# Editing a nanobody against a cupin barrel protein

The surface covered by this nanobody combined an exposed stretch near the target's N-terminus, a neighbouring strand with hydrophobic side chains, and a patch where a loop tryptophan met the C-terminal segment. The target was a Cupin 2 conserved barrel domain protein from Thermoproteota.

Target sequence: MITRPKVVKANEVDILPVENARNTWIRVLISTSEAPTYAMRLFEMDIDGHIDAHSHPWEHEIFVLEGRVRIRVENDIYDLDPYTAIYIPPNKIHEYWNIGNTKAKFLCIIPVKPTLIE

Starting nanobody: EVQLVESGGGLVQPGGSLTLSCAASGFTSGIIIMAWYRQAPGKKRELVAYITSSGSTKYMDSVKGRFTISRDNAKNSVYLQMNSLRAEDTAVYYCAKIVYDYSVPPGLITVYWGQGTLVTVSS

Backbone model:
């Protein structure tokens, strides 16, 4: 856990592949090992990007920066433009698509400890 | 302790070929992707290619068709076959082990880096 301010430019953070996804990349801006409460990740989805359906015991707070992203939560579909936020509750099945014709980018904030937030 | 040791770098002429090797040791739990990154002088480190645990591969566009990533599970090794090398391929090449641990904390991603091996493409 770091105790001083962290300033990082996204393009200077190594880009990583995303497991069980296609044409999708992640930059870990503030990691779960650095901050006590939240981690901040930047997702970059190229054209035809997709993240397979999955669920887990922590929530997502997501803010779309660029492009157009489809997110399914259980049986509901949400098509999100830039500057749109979505909250995804814990344990909900969710799946992501880039449905635009350009790269999509969104911030994804997750808790460090999934059982601390009720 | 996780260790990654690259080898196979060197000086090669344009159009030549080189095979990079990465020997991995140390135990990790989680889902693992093995990757090659490279860093040219004055540039940011960039992803070159990766291979998933299921054997799926991906390449950056500038190397597609010229480079091939592979792994040998018996030797705990990953390879990068580089063909038709060009001056712009000159860089320090890094092996990376990317571990996705979804158990605790949520969505932990750990990247283990090798020390790098220099590839110089020059006539």
């Amino acid at each position: 856990m770091i105790t001083r301010p962290k300033v990082v430019k996204a393009n200077e953070v190594d880009i990583l592949p995303v497991e069980n996804a296609r044409n999708t990349w992640i930059r870990v801006l503030i990691s779960t090992s650095e901050a006590p409460t939240y981690a901040m990740r930047l997702f970059e989805m190229d054209i035809d990007g997709h993240i397979d359906a999955h669920s887990h015991p922590w929530e997502h707070e997501i803010f779309v920066l660029e492009g157009r992203v489809r997110i399914r939560v259980e049986n509901d579909i949400y098509d999100l433009d830039p500057y749109t936020a979505i909250y995804i509750p814990p344990n909900k099945i969710h799946e992501y698509w880039n449905i635009g014709n350009t790269k999509a980018k969104f911030l994804c904030i997750i808790p460090v400890k999934p059982t601390l937030i009720e | 302790e996780v260790q990654l040791v690259e080898s196979g770098g060197g000086l090669v002429q344009p159009g030549g070929s080189l095979t990079l090797s990465c020997a991995a040791s140390g135990f990790t739990s989680g889902i693992i992707i093995m990757a090659w990154y490279r860093q040219a002088p004055g540039k940011k480190r960039e992803l070159v290619a990766y291979i998933t645990s299921s054997g799926s591969t991906k390449y950056m566009d500038s190397v597609k068709g010229r480079f091939t990533i592979s792994r040998d599970n018996a030797k705990n090794s990953v390879y990068l076959q580089m063909n038709s090398l060009r001056a712009e391929d000159t860089a320090v090449y890094y092996c990376a082990k990317i571990v996705y641990d979804y158990s605790v904390p949520p969505g932990l991603i750990t990247v283990y880096w090798g020390q790098g091996t220099l590839v110089t493409v020059s006539s």

All structures and outcomes here were predicted by a model, and none was measured in an experiment. Residues are numbered sequentially along each chain, without an antibody numbering scheme. Each step edited the binder, starting from the best design so far, and was judged against that design.

## 1. Positions 50, 107 and 108

The first step combined Y to I at position 50, G to N at position 107 and L to W at position 108. In CDR2, Y50 had rested on target P17 and W25. In CDR3, G107 had grazed target R41 and W58, and L108 had grazed T32.

The combination was predicted to be harmful and was dropped. W108 reached target W58, but I50 kept only P17, and N107 merely brushed T32. No single edit could be blamed.

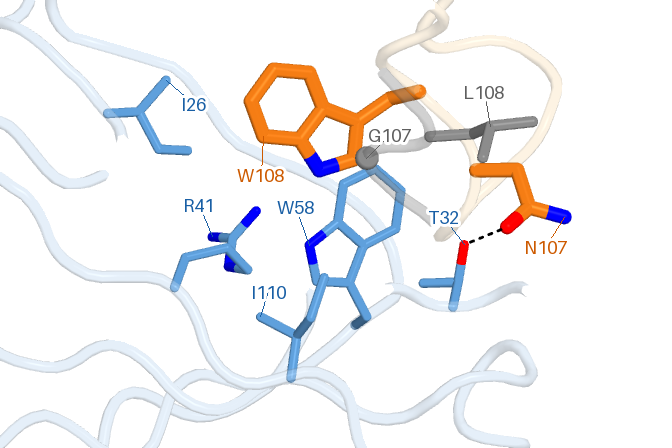
L to W at position 108 and G to N at position 107, with old side chains gray, new ones orange, and target residues including T32, R41 and W58 blue. Each close-up shows one of several predicted models, with close polar atoms joined by dashes; some don't hold up in repeat predictions, and the text doesn't count them.

## 2. Positions 58, 102 and 109

Next came K to Y at position 58, Y to F at position 102 and I to W at position 109. K58, in CDR2, had skimmed target N23. In CDR3, Y102 had leaned on target W58, and I109 on I26 and V28.

This set was predicted to be very harmful and was discarded. The binder could no longer be placed reliably. Tryptophan may have been too bulky at 109, though that edit was never tested alone.

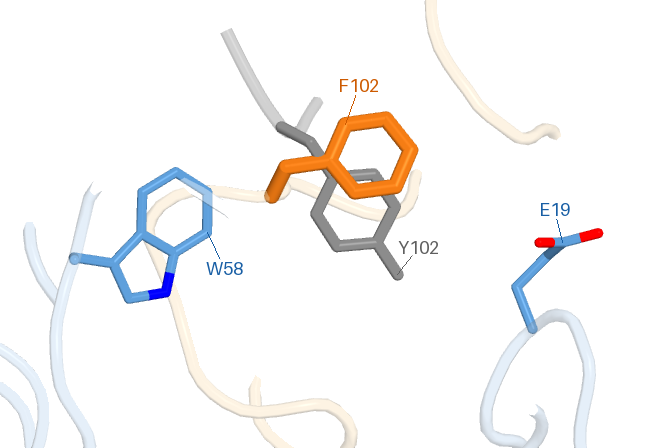
Y to F at position 102, laid onto the earlier design's pose beside target E19 and W58.

## 3. Position 106

The edit was P to I at position 106, where the CDR3 proline had sat against target W58.

It was predicted to be harmless but brought no gain, so proline stayed. I106 only brushed target V112, while binder Y100 picked up V18, perhaps offsetting the lost packing.

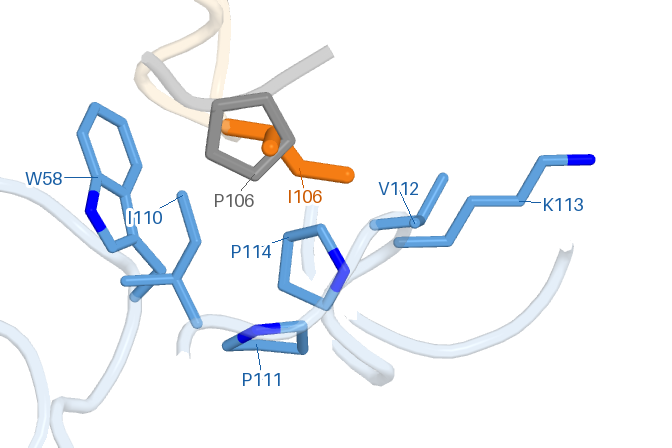
P to I at position 106, with target W58 and I110 through P114.

## 4. Position 31

In CDR1, I to V at position 31 shortened a side chain that had lain against target E19.

The trim was predicted to be neutral and was not kept. Valine still met E19, suggesting that the extra methyl group contributed little.

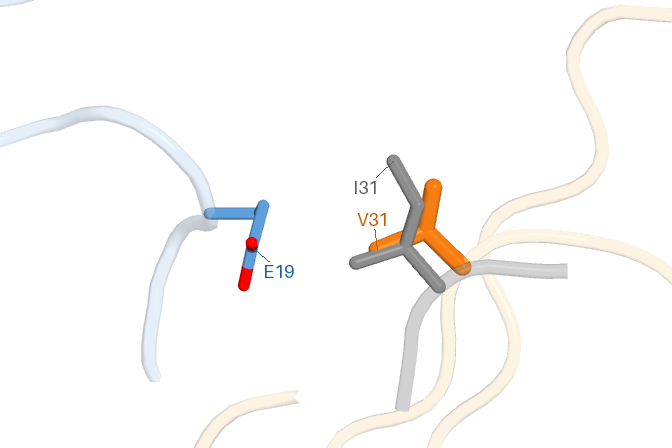
I to V at position 31, beside target E19.

## 5. Position 100

Y to I at position 100 replaced a CDR3 tyrosine that had hydrogen-bonded to the backbone of target P17.

Predicted to be harmful, the edit was rejected. I100 lost the bond and only grazed target E19. The pose shifted: binder P105 gained target W58 and P106 gained T32, while I109 left I26. The tyrosine had probably helped hold the loop in register.

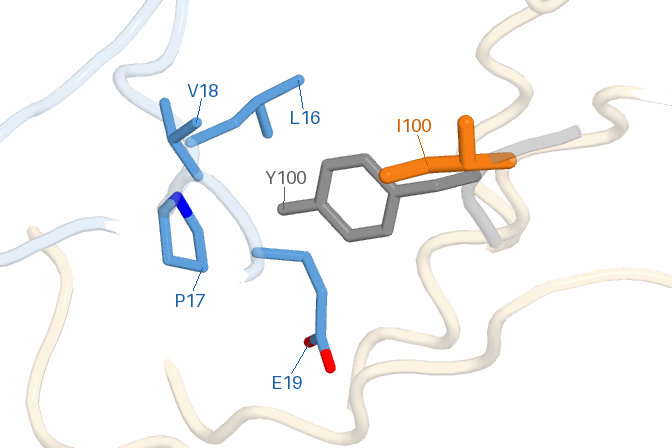
Y to I at position 100, with target L16, P17, V18 and E19.

## 6. Position 109

This step tried I to V at position 109, which had nestled against I26 and V28 on a target strand.

The smaller residue was predicted to be harmless, without earning a place. V109 touched target L16, I26 and V28 only lightly, and binder P106 gained T32. Snug packing at 109 seemed dispensable.

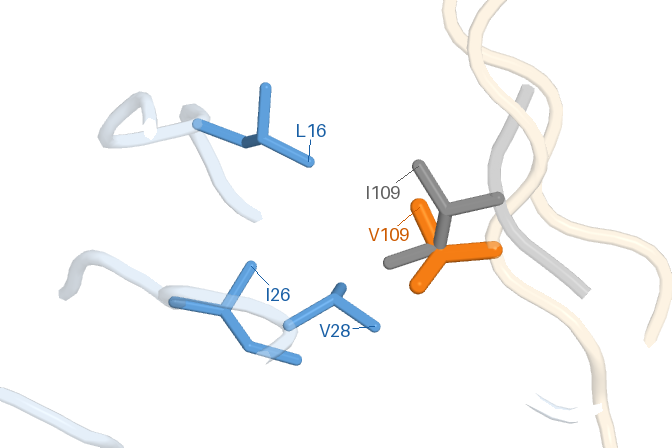
I to V at position 109, near target L16, I26 and V28.

## 7. Positions 31, 56 and 105

Every CDR received an edit: I to T at position 31, S to R at position 56 and P to G at position 105. I31 had contacted target E19, S56 had no lasting partner, and P105 had rested on target V112.

Together they were predicted to be helpful, and all three were carried forward. T31 kept target E19, R56 brushed A21, G105 brushed W58, and binder P106 gained K113. Glycine's flexibility may have let the neighbouring proline settle, but the credit belonged to the group.

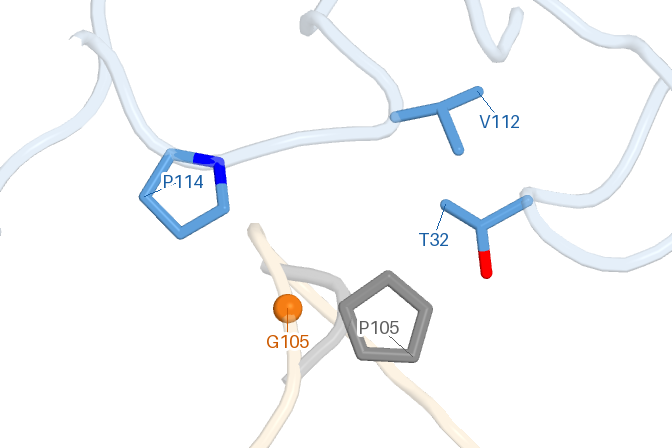
P to G at position 105, with target T32, V112 and P114.

## 8. Positions 56, 105 and 107

The edits were R to L at position 56, G to M at position 105 and G to Y at position 107. The old contacts had been faint: R56 with target A21, G105 with W58, and G107 with R41, W58 and I110.

The trio was predicted to be harmful and was set aside. M105 packed against target P57, W58 and P114, but Y107 made only glancing contacts and L56 nothing steady. Binder K58 lost target N23 and W25, and P106 traded P114 for I110. Replacing both glycines may have strained the loop.

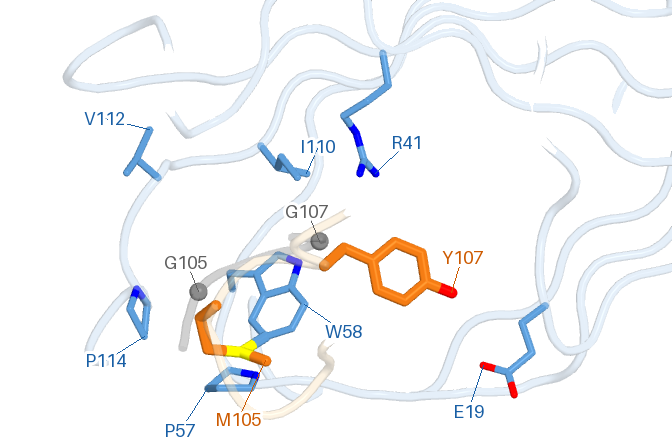
G to M at position 105 and G to Y at position 107, with target residues including R41, P57, W58 and P114.

## 9. Position 31

T to N at position 31 exchanged one polar residue for another where threonine had met target E19.

The swap was predicted to make no real difference, and threonine remained. Asparagine held the same contact, so this position appeared tolerant.

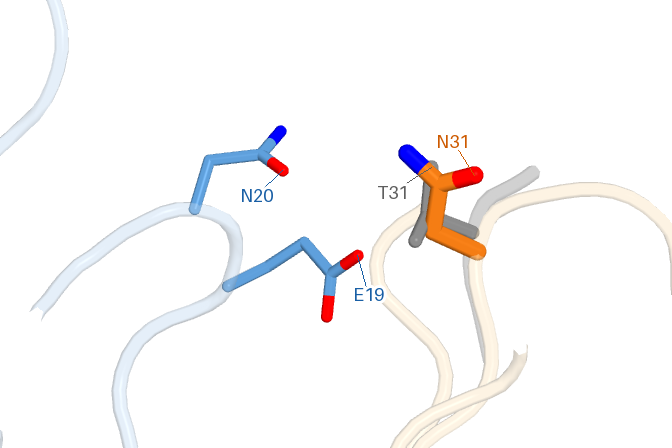
T to N at position 31, near target E19 and N20.

## 10. Positions 100, 106 and 108

CDR3 took Y to I at position 100, P to N at position 106 and L to F at position 108. Y100 had bonded to the target's P17 backbone and pressed on E19. P106 had covered target W58 and P111 through P114, while L108 had grazed T32.

The package was predicted to be harmful and went no further. N106 hydrogen-bonded to the backbone of target P111, V112 and K113, and F108 met T32 and V112. However, I100 lost the P17 bond, and binder K58 left target W25. Given step 5, losing the tyrosine plausibly outweighed the additions.

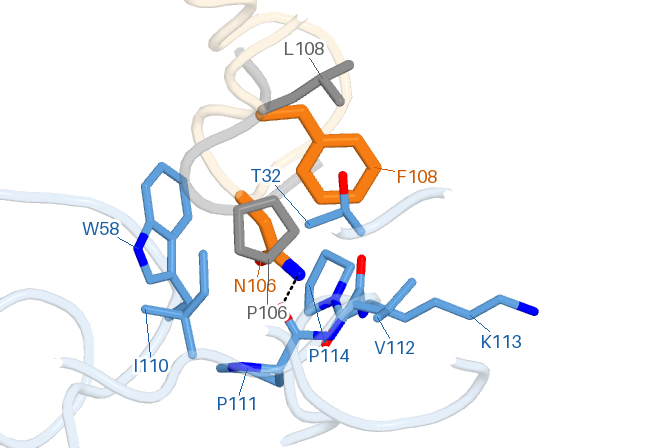
P to N at position 106 and L to F at position 108, with target T32, W58 and I110 through P114.

## 11. Position 98

I to E at position 98 put an acidic residue at the base of CDR3, where isoleucine had packed against target P17.

This edit was predicted to be severely harmful and was rejected. No dependable pose emerged. Burying a carboxylate against proline would likely cost it its water without supplying a polar partner.

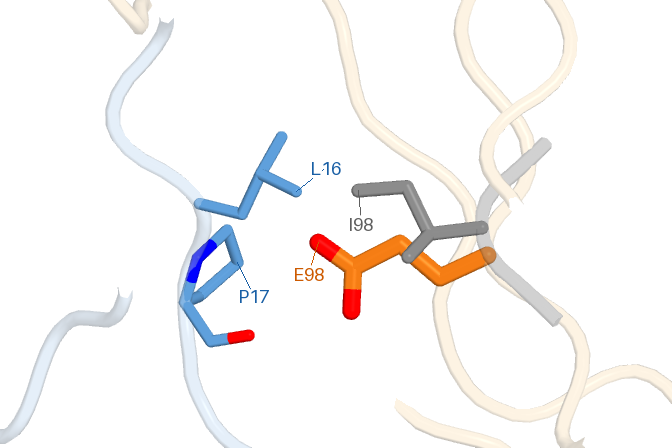
I to E at position 98, with target L16 and P17.

## 12. Position 98

I to W at position 98 placed an aromatic side chain at the same contact with target P17.

Tryptophan was also predicted to be very harmful, so isoleucine stayed. Again the binder's placement was uncertain. Hydrophobicity alone seemed insufficient, probably because the space was too tight for an indole ring.

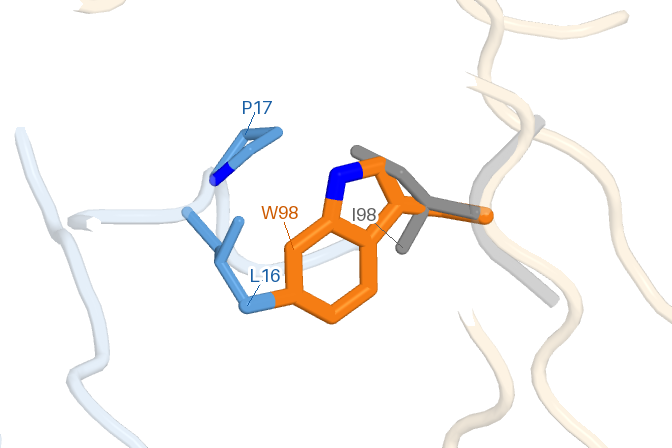
I to W at position 98, with target L16 and P17.

## 13. Position 50

Y to T at position 50 removed the CDR2 ring that had spanned target P17 and W25.

The change was predicted to be harmless, though it was not adopted. T50 kept P17 and lost W25, suggesting that the ring was optional. That also cast doubt on the lost W25 contact as the explanation for step 1.

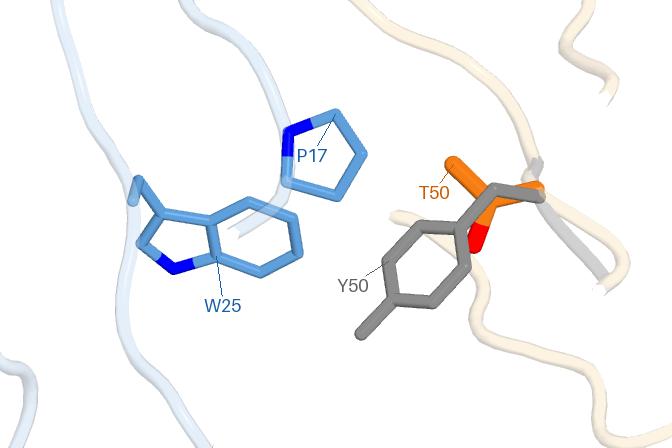
Y to T at position 50, beside target P17 and W25.

## 14. Position 102

Y to N at position 102 altered a CDR3 residue that had no consistent target contact in the best design so far.

The predicted effect was neutral, and tyrosine was retained. N102 settled against target W58, a contact that apparently added little.

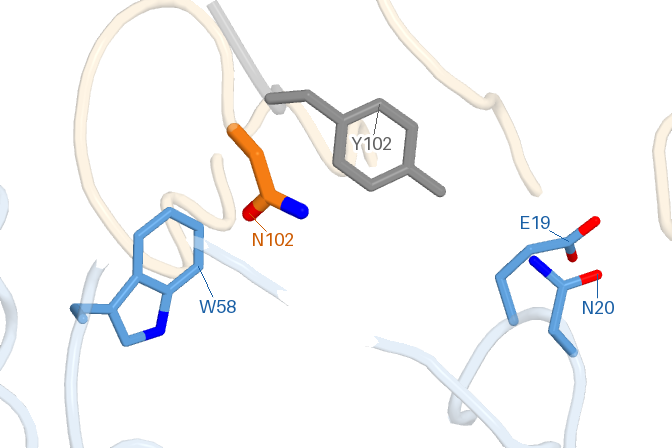
Y to N at position 102, with target E19, N20 and W58.

## 15. Position 108

The edit was L to Y at position 108, where leucine had lightly touched target T32.

Tyrosine was predicted to be helpful and joined the best design so far. It too only skimmed T32, so the contacts did not explain the gain.

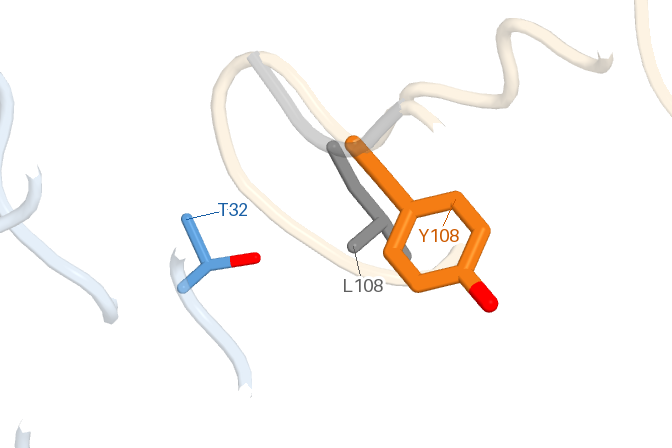
L to Y at position 108, near target T32.

## 16. Position 58

K to G at position 58 removed a CDR2 side chain that had hydrogen-bonded to target N23 and lain against W25.

The removal was predicted to be helpful and was kept. G58 made no stable contact, but other binder residues gained some: I33 packed against target V18, S53 hydrogen-bonded to E19, and R56 bonded to the backbone of A21. Losing the lysine may have let CDR2 sit closer to this target loop.

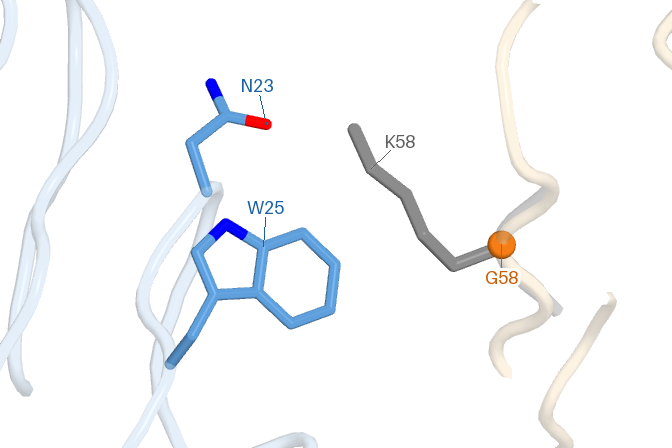
K to G at position 58, with target N23 and W25.

## The final design

The best design overall came from step 16: EVQLVESGGGLVQPGGSLTLSCAASGFTSGTIIMAWYRQAPGKKRELVAYITSSGRTGYMDSVKGRFTISRDNAKNSVYLQMNSLRAEDTAVYYCAKIVYDYSVGPGYITVYWGQGTLVTVSS

It differed from the start by T31, R56, G58, G105 and Y108. Together these edits were predicted to be very helpful, and the interface was modelled with confidence.

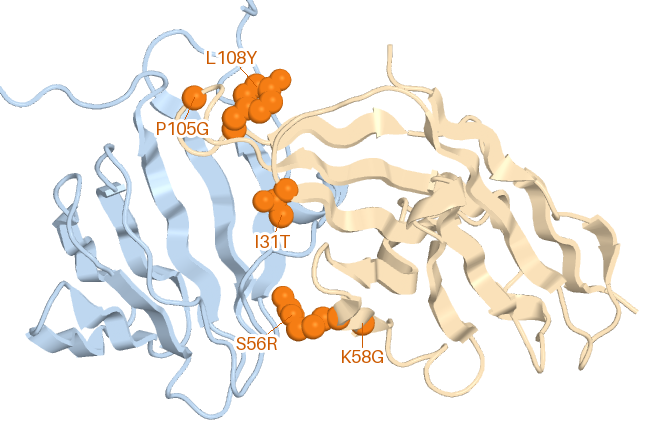
The final complex, with the target pale blue, the binder pale orange and the side chains that differ from the start as orange spheres.

## What this target wants from a binder

The predictions favored a close fit along target D14 through E19. The clearest requirements were a medium-sized hydrophobic residue at binder position 98, against target L16 and P17, and tyrosine at 100, bonded to the P17 backbone. The framework also contributed contacts, although none was tested: binder R45 formed a salt bridge with target D14, W113 packed against D14, Y37 bonded to the I15 backbone, and L47 rested on W25.

Around that core, the favored CDR2 had glycine at 58, with polar S53 and R56 reaching target E19 and A21. The favored CDR3 had P106 between two glycines, covering target W58 and P111 through P114, then tyrosine at 108 and a modest aliphatic residue at 109. Binder positions 31, 50, 102 and 106 tolerated the single edits tried.

The predictions argued against negative charge or great bulk at 98, and against isoleucine at 100. Larger residues at 107 and tryptophan at 109 were also suspect, but appeared only alongside other edits. Extra contacts alone were a poor guide, since several variants gained them and were still predicted to fare worse.